# A nanobody against phosphoglycerate mutase

The target was the 2,3-diphosphoglycerate-dependent phosphoglycerate mutase from Tissierellia, possibly a single domain of it: MCRLILIRHEMSVGNLTHTFAGKEVKLATIGKLRTKNTRREFNKLKLKNPIFIASEYKRAQETAKYVLQKKYYEKLRVTKYVNEIDFGDLVGRTFKENIEHYGESLNEWMLGPDRTAPPSGESFQNAFKRVKIFLDKIKLYEGDIVVFTHEGFIQLVLGYENKKIKTQKIKNGKIKIVNIR

The starting binder was a nanobody of 124 residues: QVQLQESGGGLVQAGGSLKLSCTASGLPDYVGAMGWFRQIARKKREFVASINLETGDTNYLDSVKGRFIISRDDAKNTLYLQMNSLKPEDTAVYYCAAFLSFGSDNSPFAINYWGQGTQVTVSS

This is the structural model for those sequences.
Amino acid sequence: MCRLILIRHEMSVGNLTHTFAGKEVKLATIGKLRTKNTRREFNKLKLKNPIFIASEYKRAQETAKYVLQKKYYEKLRVTKYVNEIDFGDLVGRTFKENIEHYGESLNEWMLGPDRTAPPSGESFQNAFKRVKIFLDKIKLYEGDIVVFTHEGFIQLVLGYENKKIKTQKIKNGKIKIVNIR
Amino acid sequence: QVQLQESGGGLVQAGGSLKLSCTASGLPDYVGAMGWFRQIARKKREFVASINLETGDTNYLDSVKGRFIISRDDAKNTLYLQMNSLKPEDTAVYYCAAFLSFGSDNSPFAINYWGQGTQVTVSS
């Protein structure tokens, strides 16, 4: 049986500045400190044949660095399939700056992000396609898949069976466990 | 359960003012902004104004900028839209909305909760 263990990265500089954060945005100082709480909760888990995965985003990999024992971190695999929802050209700006820059052209996306992508980004339907690829790759694994990832990805996984993103708060550093059948 | 209840709509002459209210209950902590959309007859809903619940930053549709003022009373969980210098083109159903943070590394921008709407009619 495959047990999927999803860990949202700790607080990033992008969280503090309220910007759409790109791949290179790092943990904030407070986020680094809070990883010890995440590590404590993670160490309560009894892992079976664990595989460790992180998104391509630096903040997810930094969270893995502070949470995992060195022997596990050295085996960390990186994949685009567990990345945060891609916000494309909105990256680098706050919501206010994007409204000022794009104006009414963002209206369609704000009303229907399920089918409409931000410029150069992905809709939720597009993101579900890569979630499917990821879940198909792991579903026959006998053991634990530990993933350092993002709130959007976790929400997509939780909503996958209904093909609708699950709007549930996943706090920074939170661990969610999903059994794959 | 999230509930958004609008009030304050009605009939007003061009040049007049109205103040819309939206009382919110059950807002989860992942709601990062609130705002107003409007639906002009036979058109899609369009963004009117928003306020970030953490920073207080406001945003406005260009055509209402300087005439409309969004504000919030945190103690009453109430969102307001003061609409001044109203024009017949402002005639619409106005909806209160809560903006969710998807991938909370980013600013809130996806709408998941809507009020029932309140009609604003501006006579010429």

The site on the target included a polar pocket (R8, H9, N15, R59, E84, E151), an aromatic patch (F20, F87, F95, W109, F124), helical surfaces bearing K96 to E100 and N107 to L111, and a loop from K164 to K169. Numbering runs sequentially along each chain, not by an antibody scheme. All the structures and changes in binding described here came from computation, and none was measured.

## The target's K164–K169 loop and polar pocket

The first mutant was Y30D+N106G+N112E, spanning CDR1 and CDR3. The starting nanobody could not be placed reliably on the target, so the old residues had no known partners. The combination was expected to help and became the current lead. D30 lay against the target's K169 and hydrogen-bonded to its backbone, E112 hydrogen-bonded to the target's T167, and G106 grazed the target's H18, T19 and F20. The two acids may have suited this lysine-bearing loop, though the glycine could also have contributed.

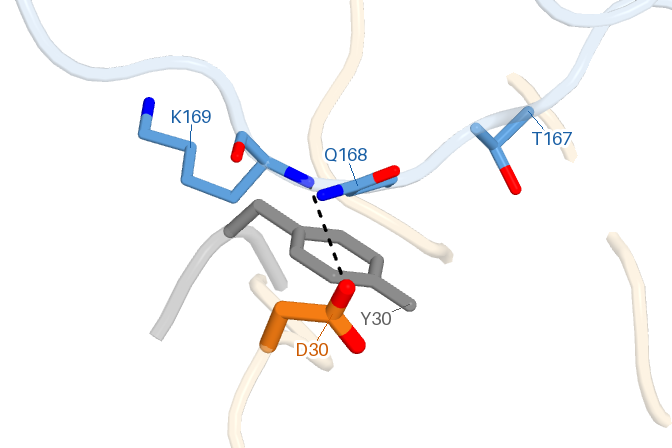
Y30D beside the target's T167, Q168 and K169, with the old side chain gray, the new one orange and target residues blue. Only one of the repeated predictions is pictured each time, with dashes for its possible hydrogen bonds; the text follows the consensus of the predictions, so the two can differ.

In D57E+D105E, two aspartates each grew by one carbon. D57 in CDR2 had no consistent partner, while D105 in CDR3 hydrogen-bonded to the target's S12 and N15 and formed a salt bridge with its R59. This pair was also expected to help, and it was carried forward. E57 brushed the target's K96, and E105 kept the salt bridge, although it sat near the target's acidic E84. The binder's S101, F102 and S104 gained contacts with the target's Q155, W109 and R8, respectively. A longer acid may have reached the arginine while letting the loop settle more comfortably.

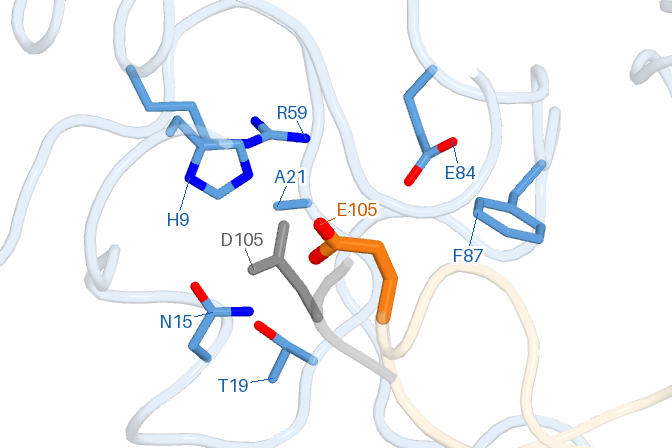
D105E among target residues including H9, N15, R59 and E84.

## CDR2 and the aromatic patch

T58N replaced a CDR2 threonine that only skimmed the target's K96. Predicted binding was essentially unchanged, and the current lead stayed. N58 was just as peripheral, which probably explains the indifference, although the binder's S104 lost a hydrogen bond to the target's E151.

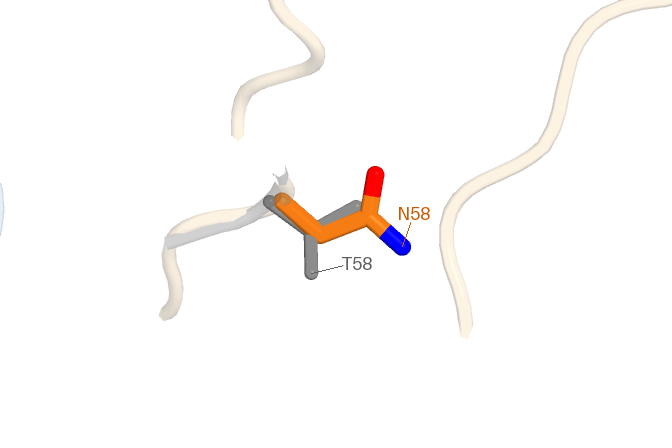
T58N, with no target residue near enough to be drawn.

F102V+A110I shrank one CDR3 side chain and enlarged another. F102 had lain against the target's I85, F87, W109, F124 and I165, and A110 against F124. The exchange was expected to help, giving a new lead. Both V102 and I110 touched the target's F124, while the binder's S104 lost hydrogen bonds to the target's R8 and E151. The contacts do not explain the gain, though redistributing hydrophobic bulk may have eased the loop's fit.

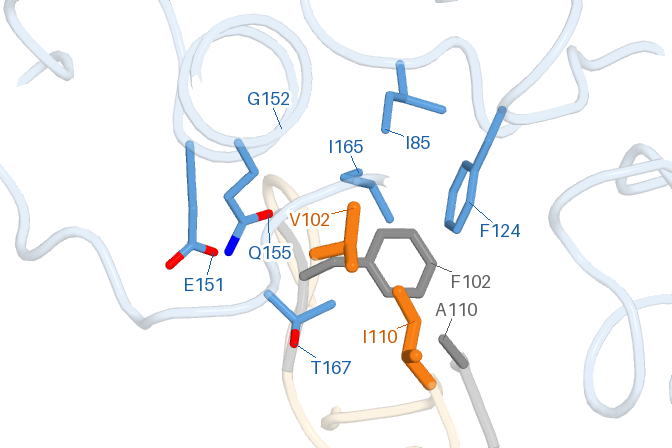
F102V and A110I near target residues including I85, F124 and I165.

Next came S50E+N59D+F109W. In CDR2, S50 grazed the target's F95, and N59 rested on F95 and K96. The binder's F109 sat among the target's F20, F87, F95, W109 and F124. These mutations were expected to hurt badly and were discarded. E50 pressed on the target's F95, and D59 came close to its E100. The tryptophan kept the aromatic contacts and added the target's P113, but the binder's framework residues R45 and F47 lost contacts with the target's L111 and N107. A charge against a ring, repulsion between acids and extra bulk were all plausible costs.

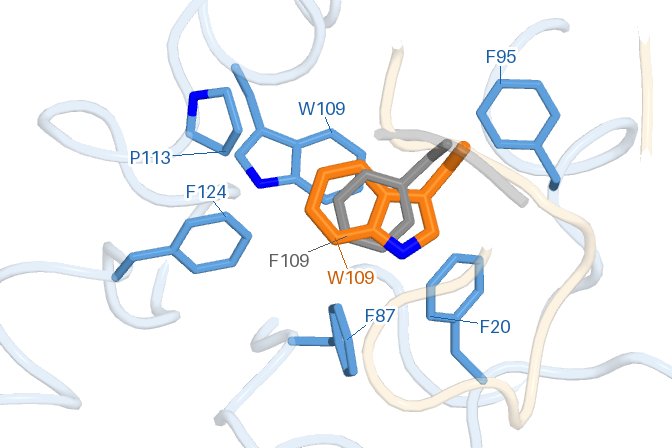
F109W with the target's F20, F87, F95, W109, P113 and F124.

N59M+S104Q+E105D again altered the asparagine resting on the target's F95 and K96, along with S104, whose backbone hydrogen-bonded to the target's E84, and E105, then near the target's E151. The set was expected to hurt, so the current lead stood. M59 additionally reached the target's I99, but Q104 lost the backbone bond and touched its surroundings only lightly. D105 paired with the target's R8 and hydrogen-bonded to N15. The missing backbone bond or the shorter acid may have outweighed these new contacts.

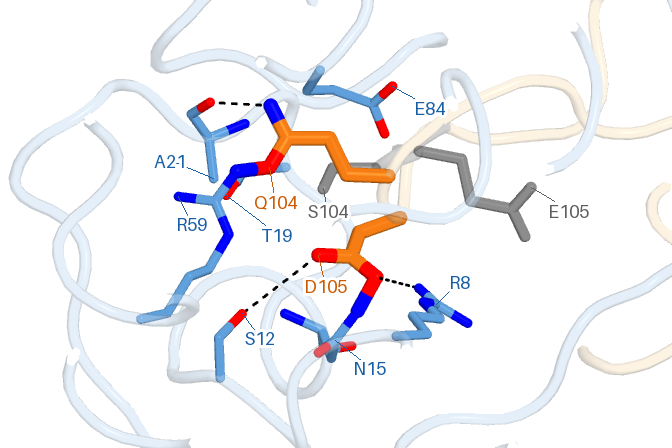
E105D and S104Q near target residues including R8, N15, R59 and E84.

P108A removed a CDR3 proline that had no lasting contact with the target. On its own, this mutation was expected to help, and it joined the lead. A108 nestled against the target's F20, F87 and W109. Elsewhere, the binder's D30 engaged the target's T167 and its F99 met the target's M110, while its R45 left the target's L111. Removing the proline ring probably freed the backbone to set a methyl group into the aromatic patch.

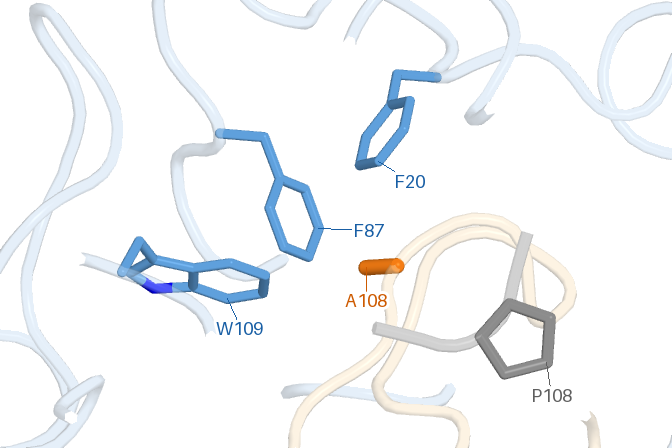
P108A beside the target's F20, F87 and W109, with the old binder laid onto the new pose.

## CDR3 and its flanking contacts

D30L+G103K+F109V changed three contacting residues. D30 hydrogen-bonded to the target's T167, the backbone of G103 bonded to the target's Q155, and F109 by now leaned only on the target's F95. The mutant was expected to hurt severely and was dropped. It had no reliable docked position, so its contacts could not be read. Leucine could not have made the aspartate's side-chain hydrogen bond, and lysine may not have fitted where glycine had, but no single cause was isolated.

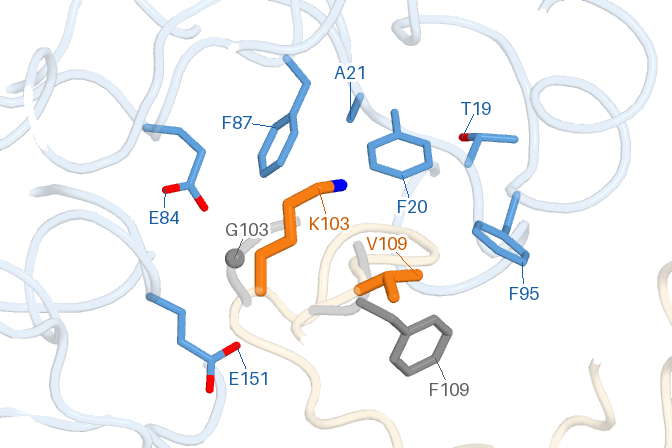
G103K and F109V with target residues including F20, E84, F87, F95 and E151.

In L100S+A108W, the old leucine touched the target's T167 and the alanine sat against its F20, F87 and W109. This pair was expected to hurt and was not kept. S100 still touched the target's T167, while W108 traded the target's F87 for F95. The binder's I110 left the target's W109, and its I111 lost a backbone-to-backbone hydrogen bond with the target's M110. The large ring may have displaced the neighboring stretch of CDR3.

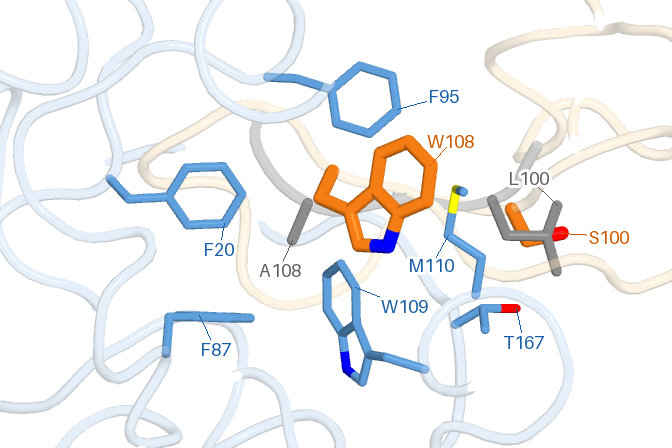
A108W and L100S with the target's F20, F87, F95, W109, M110 and T167.

T58Q+N59E+S107L followed. The backbone of T58 hydrogen-bonded to the target's K96, N59 lay on the target's F95 and K96, and S107 skimmed its H18, F20 and F95. The changes were expected to hurt greatly, leaving the current lead in place. Q58 lost its contact, E59 kept the asparagine's partners, and L107 pressed on the target's F95. The binder's I110 and I111 suffered the same losses as in the previous mutant. Bulk at 107 may have shifted the loop, and an acid at 59 had again accompanied a large predicted loss.

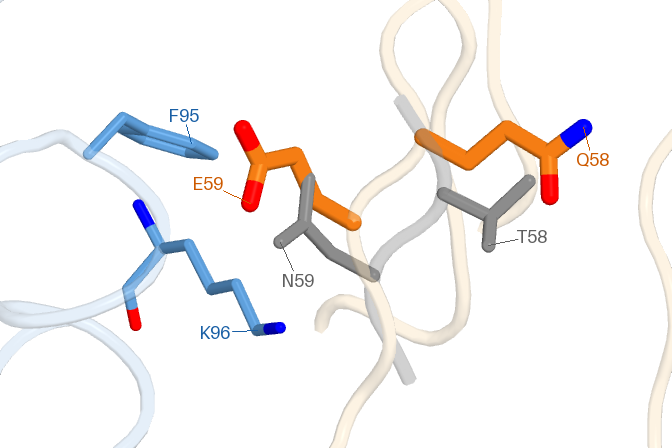
N59E and T58Q beside the target's F95 and K96.

L100V+S104D+A108L revisited the leucine on the target's T167 and the alanine in the aromatic patch. It also replaced S104, which touched the target's F87 and bonded through its backbone to E84. This mutant was expected to hurt substantially and was rejected. V100 and L108 kept their predecessors' partners. D104 formed salt bridges with the target's R8 and R59 and hydrogen bonds with H9 and H150, but lay close to E84. Burying another acid beside the binder's E105 may have cost more than those bonds repaid, and L108 may have crowded the patch.

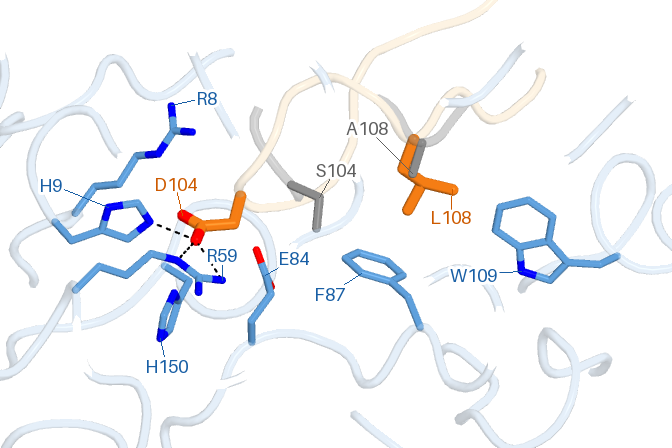
S104D and A108L with the target's R8, H9, R59, E84, F87, W109 and H150.

Before E105T+S107I+F109Y, the glutamate hydrogen-bonded to the target's N15, the serine lightly touched its H18, F20 and F95, and the phenylalanine rested on F95. Together the mutations were expected to hurt, and the lead was retained. T105 only grazed the target's H18, and Y109 brushed its F95 and P113. I107 settled against the target's H18, T19 and F20, while the binder's I110 lost the target's W109 and P113. Taking the acid out of an arginine-lined pocket was a likely cost, perhaps compounded by bulk at 107.

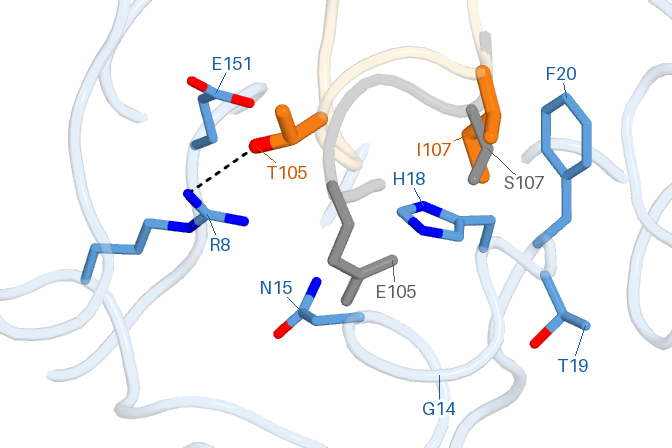
E105T and S107I near target residues including R8, N15, H18, T19 and F20.

T58Y+N59V+S104W altered the two CDR2 residues beside the target's K96 and the serine that met its E84 and F87. The mutant was expected to make no real difference and was not adopted. Y58 kept the backbone bond to the target's K96, and V59 touched K96 and I99. W104 spread across the target's I85, F87, F124, E151, G152 and I165 and hydrogen-bonded to Q155. However, the backbone bond to E84 disappeared, as did the hold of the binder's D30 on the target's T167, so gains and losses may have cancelled.

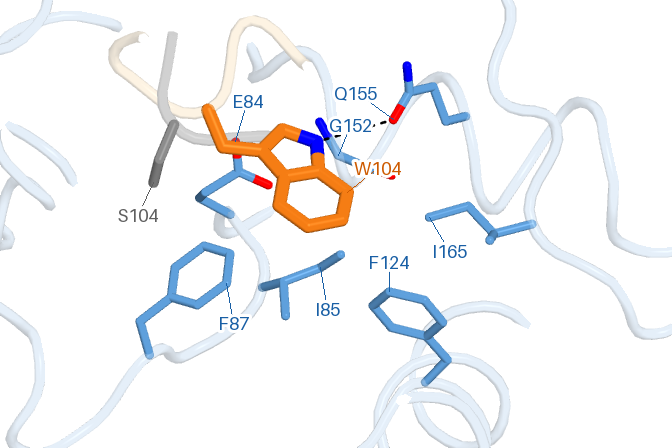
S104W among target residues including I85, F87, F124, Q155 and I165.

S107G+F109R+I111P changed the serine skimming the aromatic patch, the phenylalanine on the target's F95, and the isoleucine that touched the target's M110 and bonded to its backbone. This combination was expected to help and became the current lead. G107 remained a light contact, R109 lay on the target's F95, and P111 stayed against M110 without the hydrogen bond. The binder's F37 also reached M110, and its D30 returned from the target's T167 to K169. Glycine and proline may have favored the bound loop shape, while arginine can lie along an aromatic ring, but their contributions were not separated.

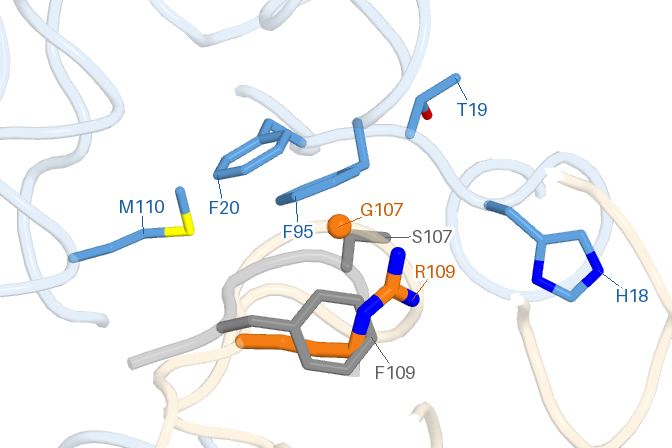
F109R and S107G with the target's H18, T19, F20, F95 and M110.

## CDR1

P28T+G32A+M34L changed three CDR1 residues, none in regular contact with the target. They were expected to help and were kept. The new residues were equally out of contact, but the binder's E105 gained a hydrogen bond to the target's S12, I110 touched the target's F124, and E112 formed a salt bridge with its K164. The binder's D30 and V102 lost some packing. Any benefit was presumably indirect, perhaps through CDR1 supporting CDR3.

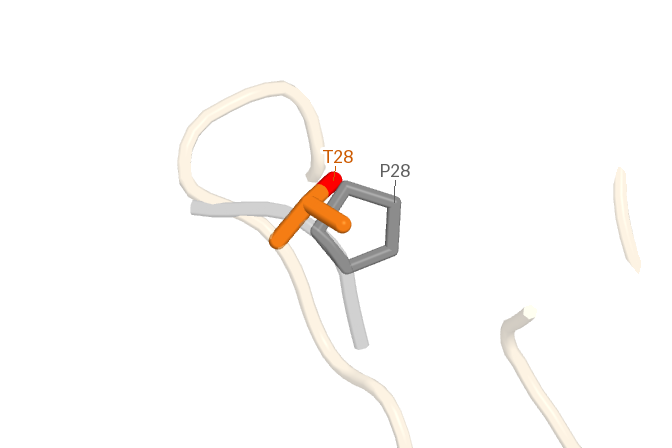
P28T, with no target residue within drawing distance.

## The whole interface

That mutant was the best design overall, with a confidently modelled interface and far better predicted binding than the start. Its sequence was: QVQLQESGGGLVQAGGSLKLSCTASGLTDDVAALGWFRQIARKKREFVASINLETGETNYLDSVKGRFIISRDDAKNTLYLQMNSLKPEDTAVYYCAAFLSVGSEGGARIPEYWGQGTQVTVSS

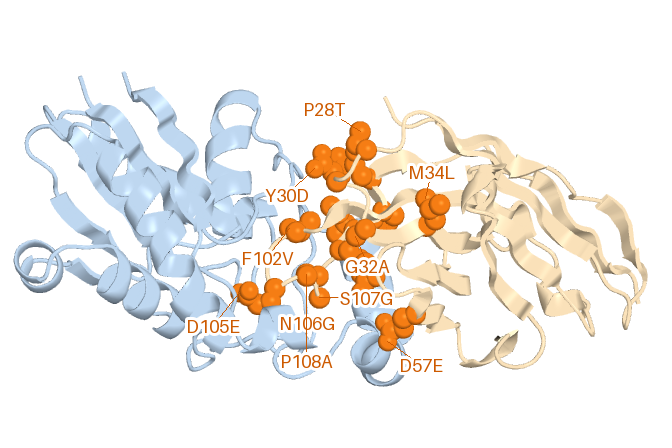
The final complex, with the target pale blue, the binder pale orange and side chains that differ from the start as orange spheres.

The predictions favored an interface carried mainly by CDR3. Glutamate at binder position 105 paired with the target's R8 and R59 and hydrogen-bonded to H9, S12 and N15, while the backbone of binder residues 101, 103 and 104 bonded to the target's Q155, E151 and E84. The aromatic patch suited modest hydrophobic side chains: alanine at 108, the only gain isolated by a single mutation, with valine at 102 and isoleucine at 110. Glycines at 106 and 107, arginine at 109 and proline at 111 completed this part of the loop.

Around that core, the favored design placed acids at binder positions 30 and 112 by the target's K169 and K164, leucine at 100 on its T167, and a neutral residue at 59 on its F95 and K96. The framework's F37, F47 and W114 covered the target's I99, M110 and L111, and the binder's K65 paired with the target's E100.

The predictions disfavored mutants with acids at binder positions 50, 59 or 104, bulk at 103, 107 or 108, or shorter side chains at 100 or 105, although each of these came with other mutations. They also gave little reason to chase extra contacts, since several mutants that added them were predicted to bind no better or much worse.